# Shaping an antibody against Bsph_1225

Our target is Bsph_1225, a UPF0738 family protein from Lysinibacillus sphaericus. The site of interest spans strands bearing hydrophobic and aromatic side chains, their neighbouring loops, and a helical surface rich in acidic residues.

Here is the target sequence: MRKIYTIETSNFEQDQLHFSLNDNEVNLQLKPAGQLIADSDDFAFIYLLDAGEDYHYLRFPPSSWENLVHILQKKKDPILRINDEAIELINFYDELEMLVYNIEGNYNYGAEFVQTVEQHFKAILAE

We start from this antibody Fv: VH: QVQLVQSGAEVKKPGASVKVSCKASGYTFPSHMMHWVRQAPGQGLEWMGWILAALGITNYAQKVQGRVTMTADTSTSTAYMDLRSLRSDDTAVYYCAREDLRWGLDVWGQGTTVTVSS VL: DIVMTQTPLSLSVTPGQPASISCKSSQSLLLSSGNYYLYWYLQKPGQPPQLLIYEVSNRFSGVPDRFSGSGSGTDFTLKISRVEAEDVGIYYCMQSSYSPPTFGQGTKVEIK

This is the structural model for those sequences.
Amino acid sequence: MRKIYTIETSNFEQDQLHFSLNDNEVNLQLKPAGQLIADSDDFAFIYLLDAGEDYHYLRFPPSSWENLVHILQKKKDPILRINDEAIELINFYDELEMLVYNIEGNYNYGAEFVQTVEQHFKAILAE
Amino acid sequence: QVQLVQSGAEVKKPGASVKVSCKASGYTFPSHMMHWVRQAPGQGLEWMGWILAALGITNYAQKVQGRVTMTADTSTSTAYMDLRSLRSDDTAVYYCAREDLRWGLDVWGQGTTVTVSS
Amino acid sequence: DIVMTQTPLSLSVTPGQPASISCKSSQSLLLSSGNYYLYWYLQKPGQPPQLLIYEVSNRFSGVPDRFSGSGSGTDFTLKISRVEAEDVGIYYCMQSSYSPPTFGQGTKVEIK
């Protein structure tokens, strides 16, 4: 079973960001777990989905980070649309904000990852 | 029943390395973060880092940067913490702890005493 | 890093009497969801820490109802309504609202 879903496309609907996936192998009811983590080696943010006995992972590569900046600006959790289901990704905004500020200047994440995050999220981190 | 069973006590000289193991059972090991937390004699708890084996992602405390490596073997459901260039102030009990998304660090290993002395 | 400051650091209690432990964070732990990732642990003598309270006020499974947590913002409290002999140990608060997770210094509770 596929456990990692990479986000490539999005659109706005009613001032809220919608991410879309189509995965024929998803046969479990996925629930938002409310946690976002950073993958500094592969330059991604990872949101956890509760699949019952296991977690599945929603991966946000740098090509999606412009949309993540919009989430922080609009202060609204995004919606995941997968196989005709719509799932609000609870706590996404809070978790992302926490991560971006915790990564800023924190070279424990690795210098290139930190610099990349700082550059993409400059509008959020600047006053 | 979720269990974390750690390797036995170690005595090391300054400059050596130690590798502590934590064998997990009773849950889907790769899918939960495994944290490492240490406690020096008479002191409080100090977070050292975590590993998510499913994705190979680690996060280390800045205080141990460059000296720690956390790994996992999913075939044996075992997490490892390797601490290098040991100093006397690394003398501590080292704990592994599983993270549950609802409850936080809900299951802890029994601890591994590491003593660093000349 | 968020500093978690516990008071008192040591507490000697007559059995059956209440105990109260304060935990203060160096910045607000409030998330926009309204949640706090604030936890309390008990480490009994010779044992690993065990979870008592998750997300400020929720008792973990098997924890007696004499334990209660409360708080908001930067100020959090663990209360034991009637201290028993089995409650002896060191109590830690921990936050994970912000990385890295950080613990308070611990509060040692003893029976006098």

Numbering runs sequentially along each chain; antibody residues are labelled heavy or light, and all others belong to the target. Every structure and every effect on binding here comes from computation, not experiment. Each round mutates the parent sequence, meaning the best design so far.

## Heavy CDR1 and CDR2

We begin with heavy T28Q and A54M, and predicted affinity falls. Both mutations lengthen a side chain, but neither the starting antibody nor this variant can be placed reliably on the target, so contacts offer no explanation. We keep the starting sequence.

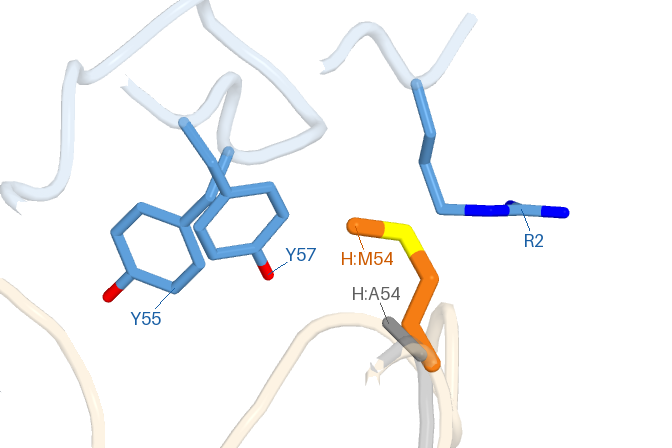
Heavy A54M is shown with target Arg2, Tyr55 and Tyr57, with the old side chain gray, the new one orange and target residues blue. Only one of the repeated predictions is pictured each time, with dashes for its possible hydrogen bonds; the text goes by what most predictions agree on, which may be fewer bonds.

## Light CDR1 and CDR3

Round two pairs light S33N with light S99L, and the combination is predicted to be helpful. We now have a credible pose. Light Leu99 lies against Asn108 and Tyr109 while its backbone hydrogen-bonds to Asn102 and Asn106, and light Asn33 touches Asp94. Leucine plausibly offers a nonpolar surface that serine lacks, although this round alone cannot divide the credit. Both mutations go forward.

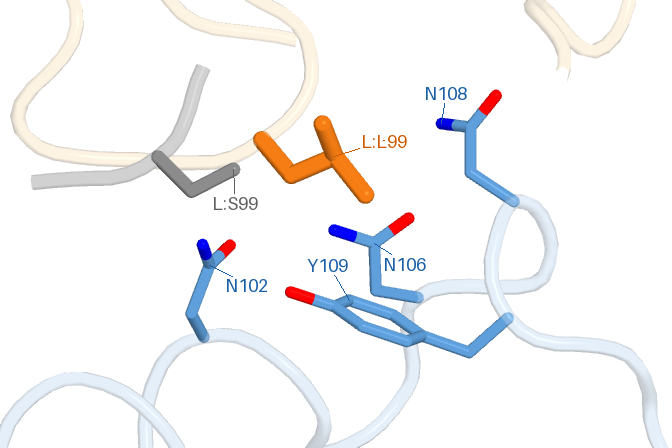
Light S99L is shown with target Asn102, Asn106, Asn108 and Tyr109.

## The CDR1 loops of both chains

Next come heavy T28N and S31D, which leave predicted affinity about unchanged. Heavy Asn28 keeps threonine's hydrogen bond to the Glu53 backbone and adds bonds to Arg2 and Asp54. Heavy Asp31 gains a salt bridge to Arg2 but puts negative charge near Asp54, the serine's former hydrogen-bond partner. Meanwhile, light CDR1 loses contacts with Asp94, Glu97 and Met98, so gains and losses may cancel. The parent sequence stays.

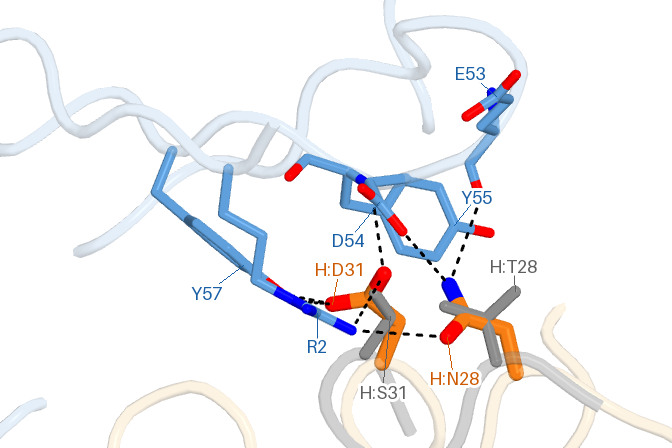
Heavy S31D and T28N are shown with target Arg2, Glu53, Asp54, Tyr55 and Tyr57.

In round four, light N33S restores the original serine, and predicted affinity rises. Either residue rests against Asp94, so the local contacts do not explain it. Farther away, heavy Thr58 gains a hydrogen bond to Asp41, and heavy Gln62 meets Tyr107 and Asn108. This new parent sequence differs from the start only by light S99L, so we can credit the leucine with the progress so far.

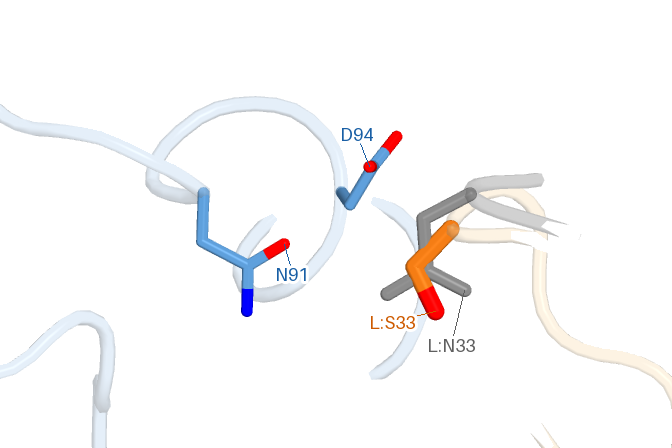
Light N33S is shown with target Asn91 and Asp94.

Heavy T28N with light S32T is predicted to be harmless, with no clear gain. Heavy Asn28 hydrogen-bonds to Asp54 and the backbone of Glu53, a residue that threonine only grazes. Light Thr32 keeps serine's bond to Glu97 but trades the bond to Asp94 for packing against Tyr93 and Asp94. Heavy Ser31 also loses its bond to Asp54. It looks like an even exchange, and we keep neither mutation.

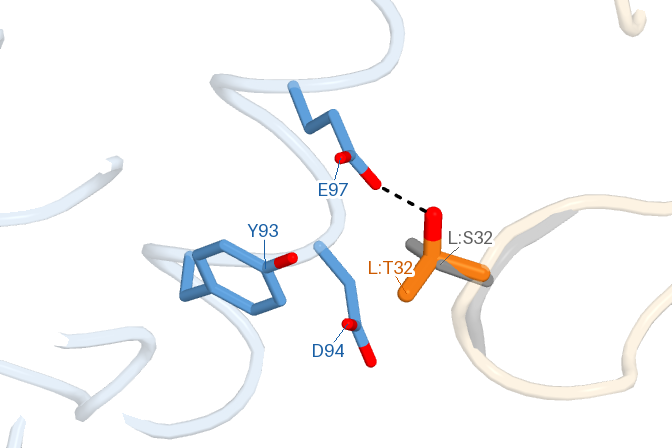
Light S32T is shown with target Tyr93, Asp94 and Glu97.

Now we take heavy S31D alone, and predicted affinity rises. Serine hydrogen-bonds to Asp54 and touches Tyr55; aspartate contacts both, forms a salt bridge with Arg2, and hydrogen-bonds to Tyr57 and the Tyr55 backbone. Those partners apparently outweigh repulsion from Asp54. Round three differs at both heavy 28 and light 33, so either could have masked the benefit there. Heavy Asp31 joins the parent sequence.

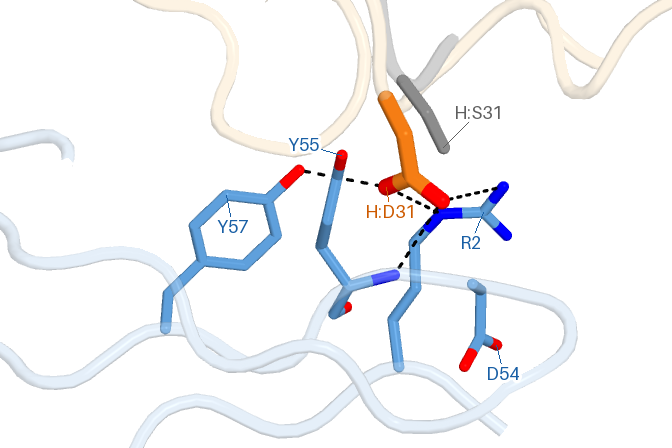
Heavy S31D is shown with target Arg2, Asp54, Tyr55 and Tyr57.

## The CDR3 loops

Round seven combines heavy L101I with light L99S, and predicted affinity falls steeply. In the parent sequence, heavy Leu101 nestles against Gln35, Leu48 and Tyr55, while light Leu99 meets Asn108 and Tyr109. The variant has no dependable binding geometry. Given its earlier benefit, losing the light-chain leucine is a likely cause, but isoleucine's different branching may contribute. We discard both mutations.

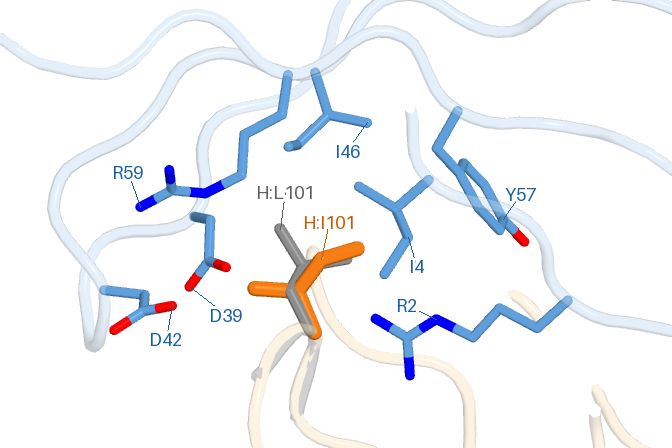
Heavy L101I is shown with target Arg2, Ile4, Asp39, Asp42, Ile46, Tyr57 and Arg59, with the old binder laid onto the new pose.

## Light CDR1 and the acidic helix

Light L31R and S33N together are predicted to be slightly helpful. Light Arg31 preserves leucine's contact with Met98 and adds salt bridges to Asp94 and Glu95, as suits a long side chain with a positive tip. Light Asn33 adds hydrogen bonds to Asn91 and Asp94. Since serine outperformed asparagine there earlier, arginine is the tempting explanation, but it is not tested alone. We carry both forward.

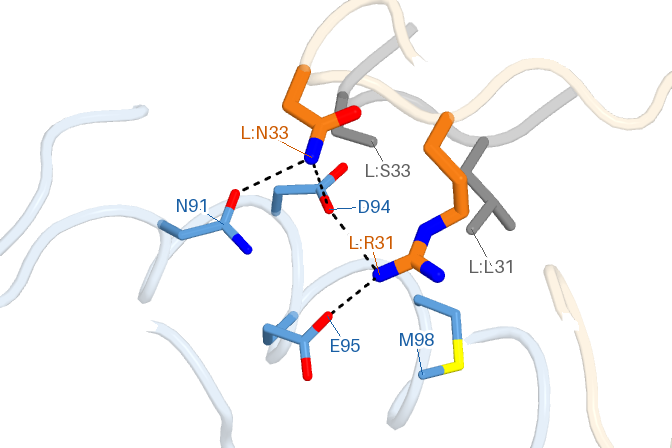
Light L31R and S33N are shown with target Asn91, Asp94, Glu95 and Met98.

Round nine tries light S32T by itself, and predicted affinity holds about steady. Both residues hydrogen-bond to Glu97 and, through their backbone, to Asp94. Threonine's additional bond to Asp94 brings no evident benefit, suggesting that either small hydroxyl side chain serves. The serine stays.

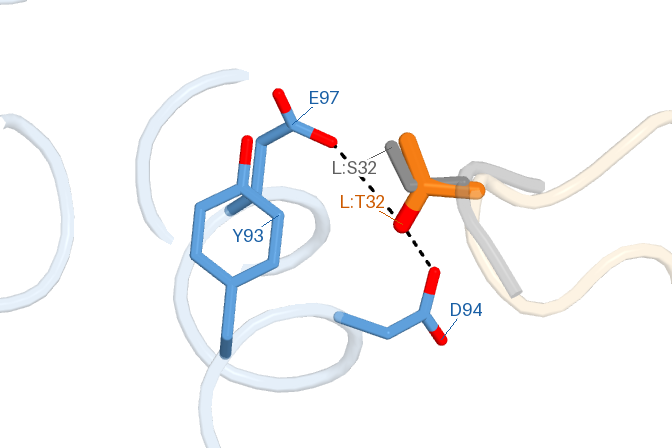
Light S32T is shown with target Tyr93, Asp94 and Glu97.

## Heavy CDR1 and CDR3

The next mutation, heavy D31W, is predicted to be very harmful. Tryptophan spreads over Lys3, Asp54, Tyr55 and Tyr57, but gives up the Arg2 salt bridge and the hydrogen bonds to Tyr57 and the Tyr55 backbone. Bulk seems a poor substitute for that polar network, and we retain aspartate.

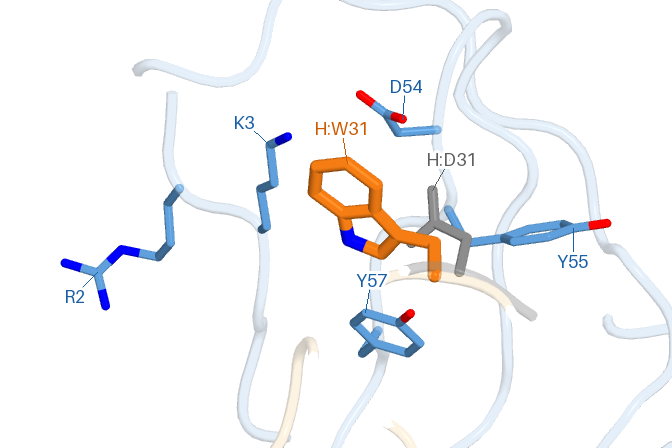
Heavy D31W is shown with target Arg2, Lys3, Asp54, Tyr55 and Tyr57.

With heavy D100K, predicted affinity rises. Neither residue makes lasting contact with the target, so the effect is presumably indirect. Heavy Arg102 gains a salt bridge to Glu95 and light Leu99 settles against Met98 and Asn102, although heavy Leu101 leaves Gln35. Reversing the charge may rearrange the loop or better complement an acidic target. The lysine enters the parent sequence.

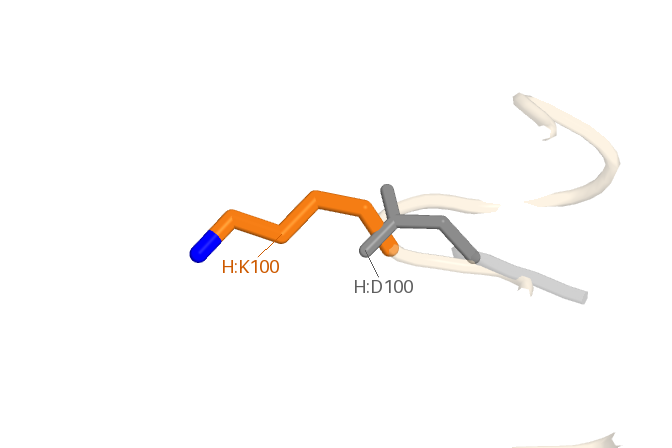
Heavy D100K is shown, with no target residue close enough to draw.

Round twelve makes heavy D31N, and predicted affinity falls sharply. Asparagine still touches Tyr55 and finds the Glu53 backbone, but the Arg2 salt bridge and the hydrogen bonds to Tyr55 and Tyr57 disappear. Because size barely changes, we can infer that the carboxylate itself matters. The parent sequence stands.

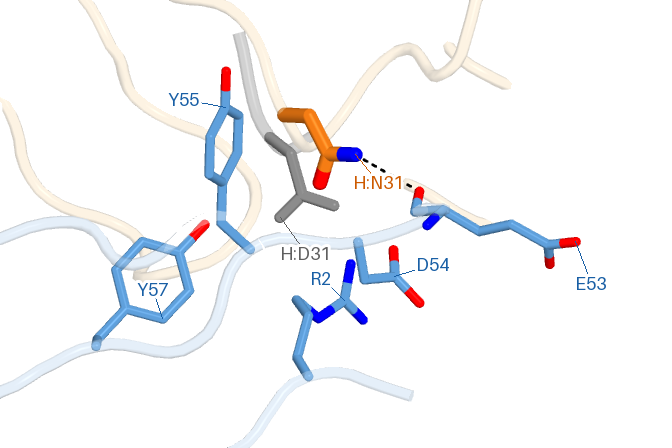
Heavy D31N is shown with target Arg2, Glu53, Asp54, Tyr55 and Tyr57.

## Light CDR1 at Asp94 and Glu97

Light R31K with light N33S is predicted to be harmless, though no improvement. In the current parent sequence, light Arg31 forms salt bridges with Asp94 and Glu97 and touches Met98; lysine keeps the Glu97 bridge and simply leans on Asp94. Light Ser33 hydrogen-bonds to Asp94 in place of Asn91. A positive charge beside a small polar residue may be sufficient, but we adopt neither mutation.

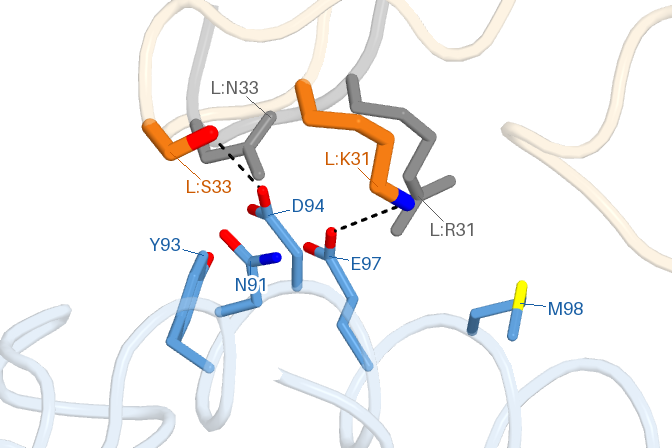
Light R31K and N33S are shown with target Asn91, Tyr93, Asp94, Glu97 and Met98.

## The heavy chain and the target's strands

When we combine heavy D31L with heavy L52K, predicted affinity falls a long way, and no trustworthy pose remains. Leucine cannot reproduce heavy Asp31's polar bonds, while lysine introduces charge where heavy Leu52 only brushes Ile37 and Tyr57. The other replacements of heavy Asp31 make its loss a plausible cause, but the lysine's share is unknown. Neither mutation is kept.

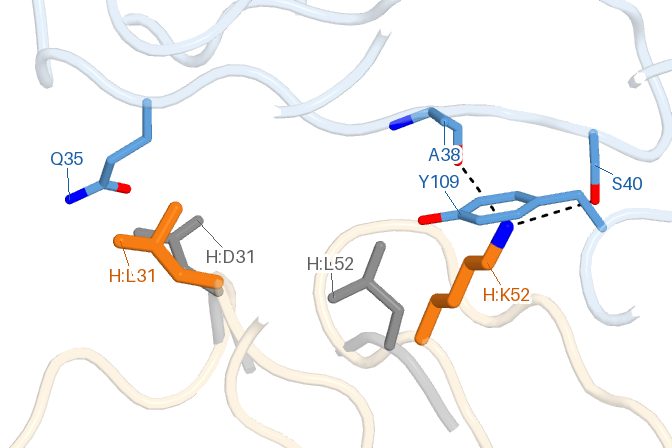
Heavy D31L and L52K are shown with target Gln35, Ala38, Ser40 and Tyr109, with the old binder laid onto the new pose.

## The whole interface

The best design comes from round eleven and carries heavy S31D and D100K with light L31R, S33N and S99L. Its predicted affinity is far above that of the start, and its interface is modelled with confidence.

Here is its sequence: VH: QVQLVQSGAEVKKPGASVKVSCKASGYTFPDHMMHWVRQAPGQGLEWMGWILAALGITNYAQKVQGRVTMTADTSTSTAYMDLRSLRSDDTAVYYCAREKLRWGLDVWGQGTTVTVSS VL: DIVMTQTPLSLSVTPGQPASISCKSSQSLLRSNGNYYLYWYLQKPGQPPQLLIYEVSNRFSGVPDRFSGSGSGTDFTLKISRVEAEDVGIYYCMQSSYLPPTFGQGTKVEIK

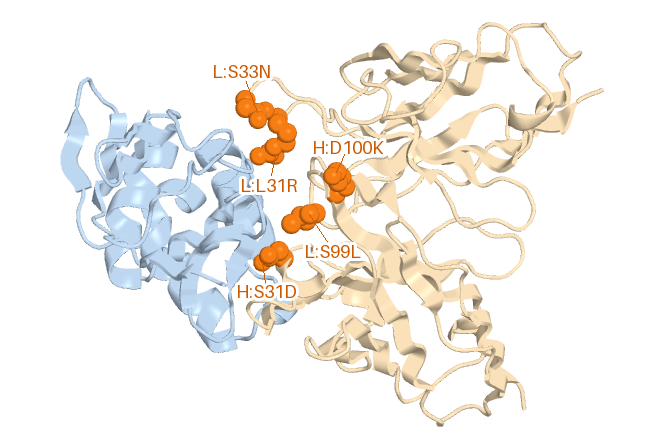
The final complex is shown with the target pale blue, the binder pale orange and side chains that differ from the start as orange spheres.

So what does this target want? The predictions most clearly favor aspartate at heavy 31, facing Arg2, Tyr57 and the Tyr55 backbone, and leucine over serine at light 99, beside Met98 and Asn102. They also prefer lysine to aspartate at heavy 100, even without steady contact.

Along the acidic helix, the favored model places positive side chains at light 31 and heavy 102, with small hydrogen-bonding residues at light 32 and 33. On the strands, hydrophobic heavy Met33, Trp50 and Ile57 cover Ile37, while heavy Leu55 meets Ile4, Ile46 and Tyr57. Those hydrophobic positions and heavy 102 are never mutated, so their roles rest on the model alone.

The predictions argue against replacing heavy Asp31 with either a bulky ring or a neutral amide. They also disfavor heavy T28Q with A54M, heavy D31L with L52K, and heavy L101I with light L99S, each judged as a pair. Overall, they favor a carboxylate at Arg2, positive charge toward the acidic helix, and nonpolar packing beside Met98.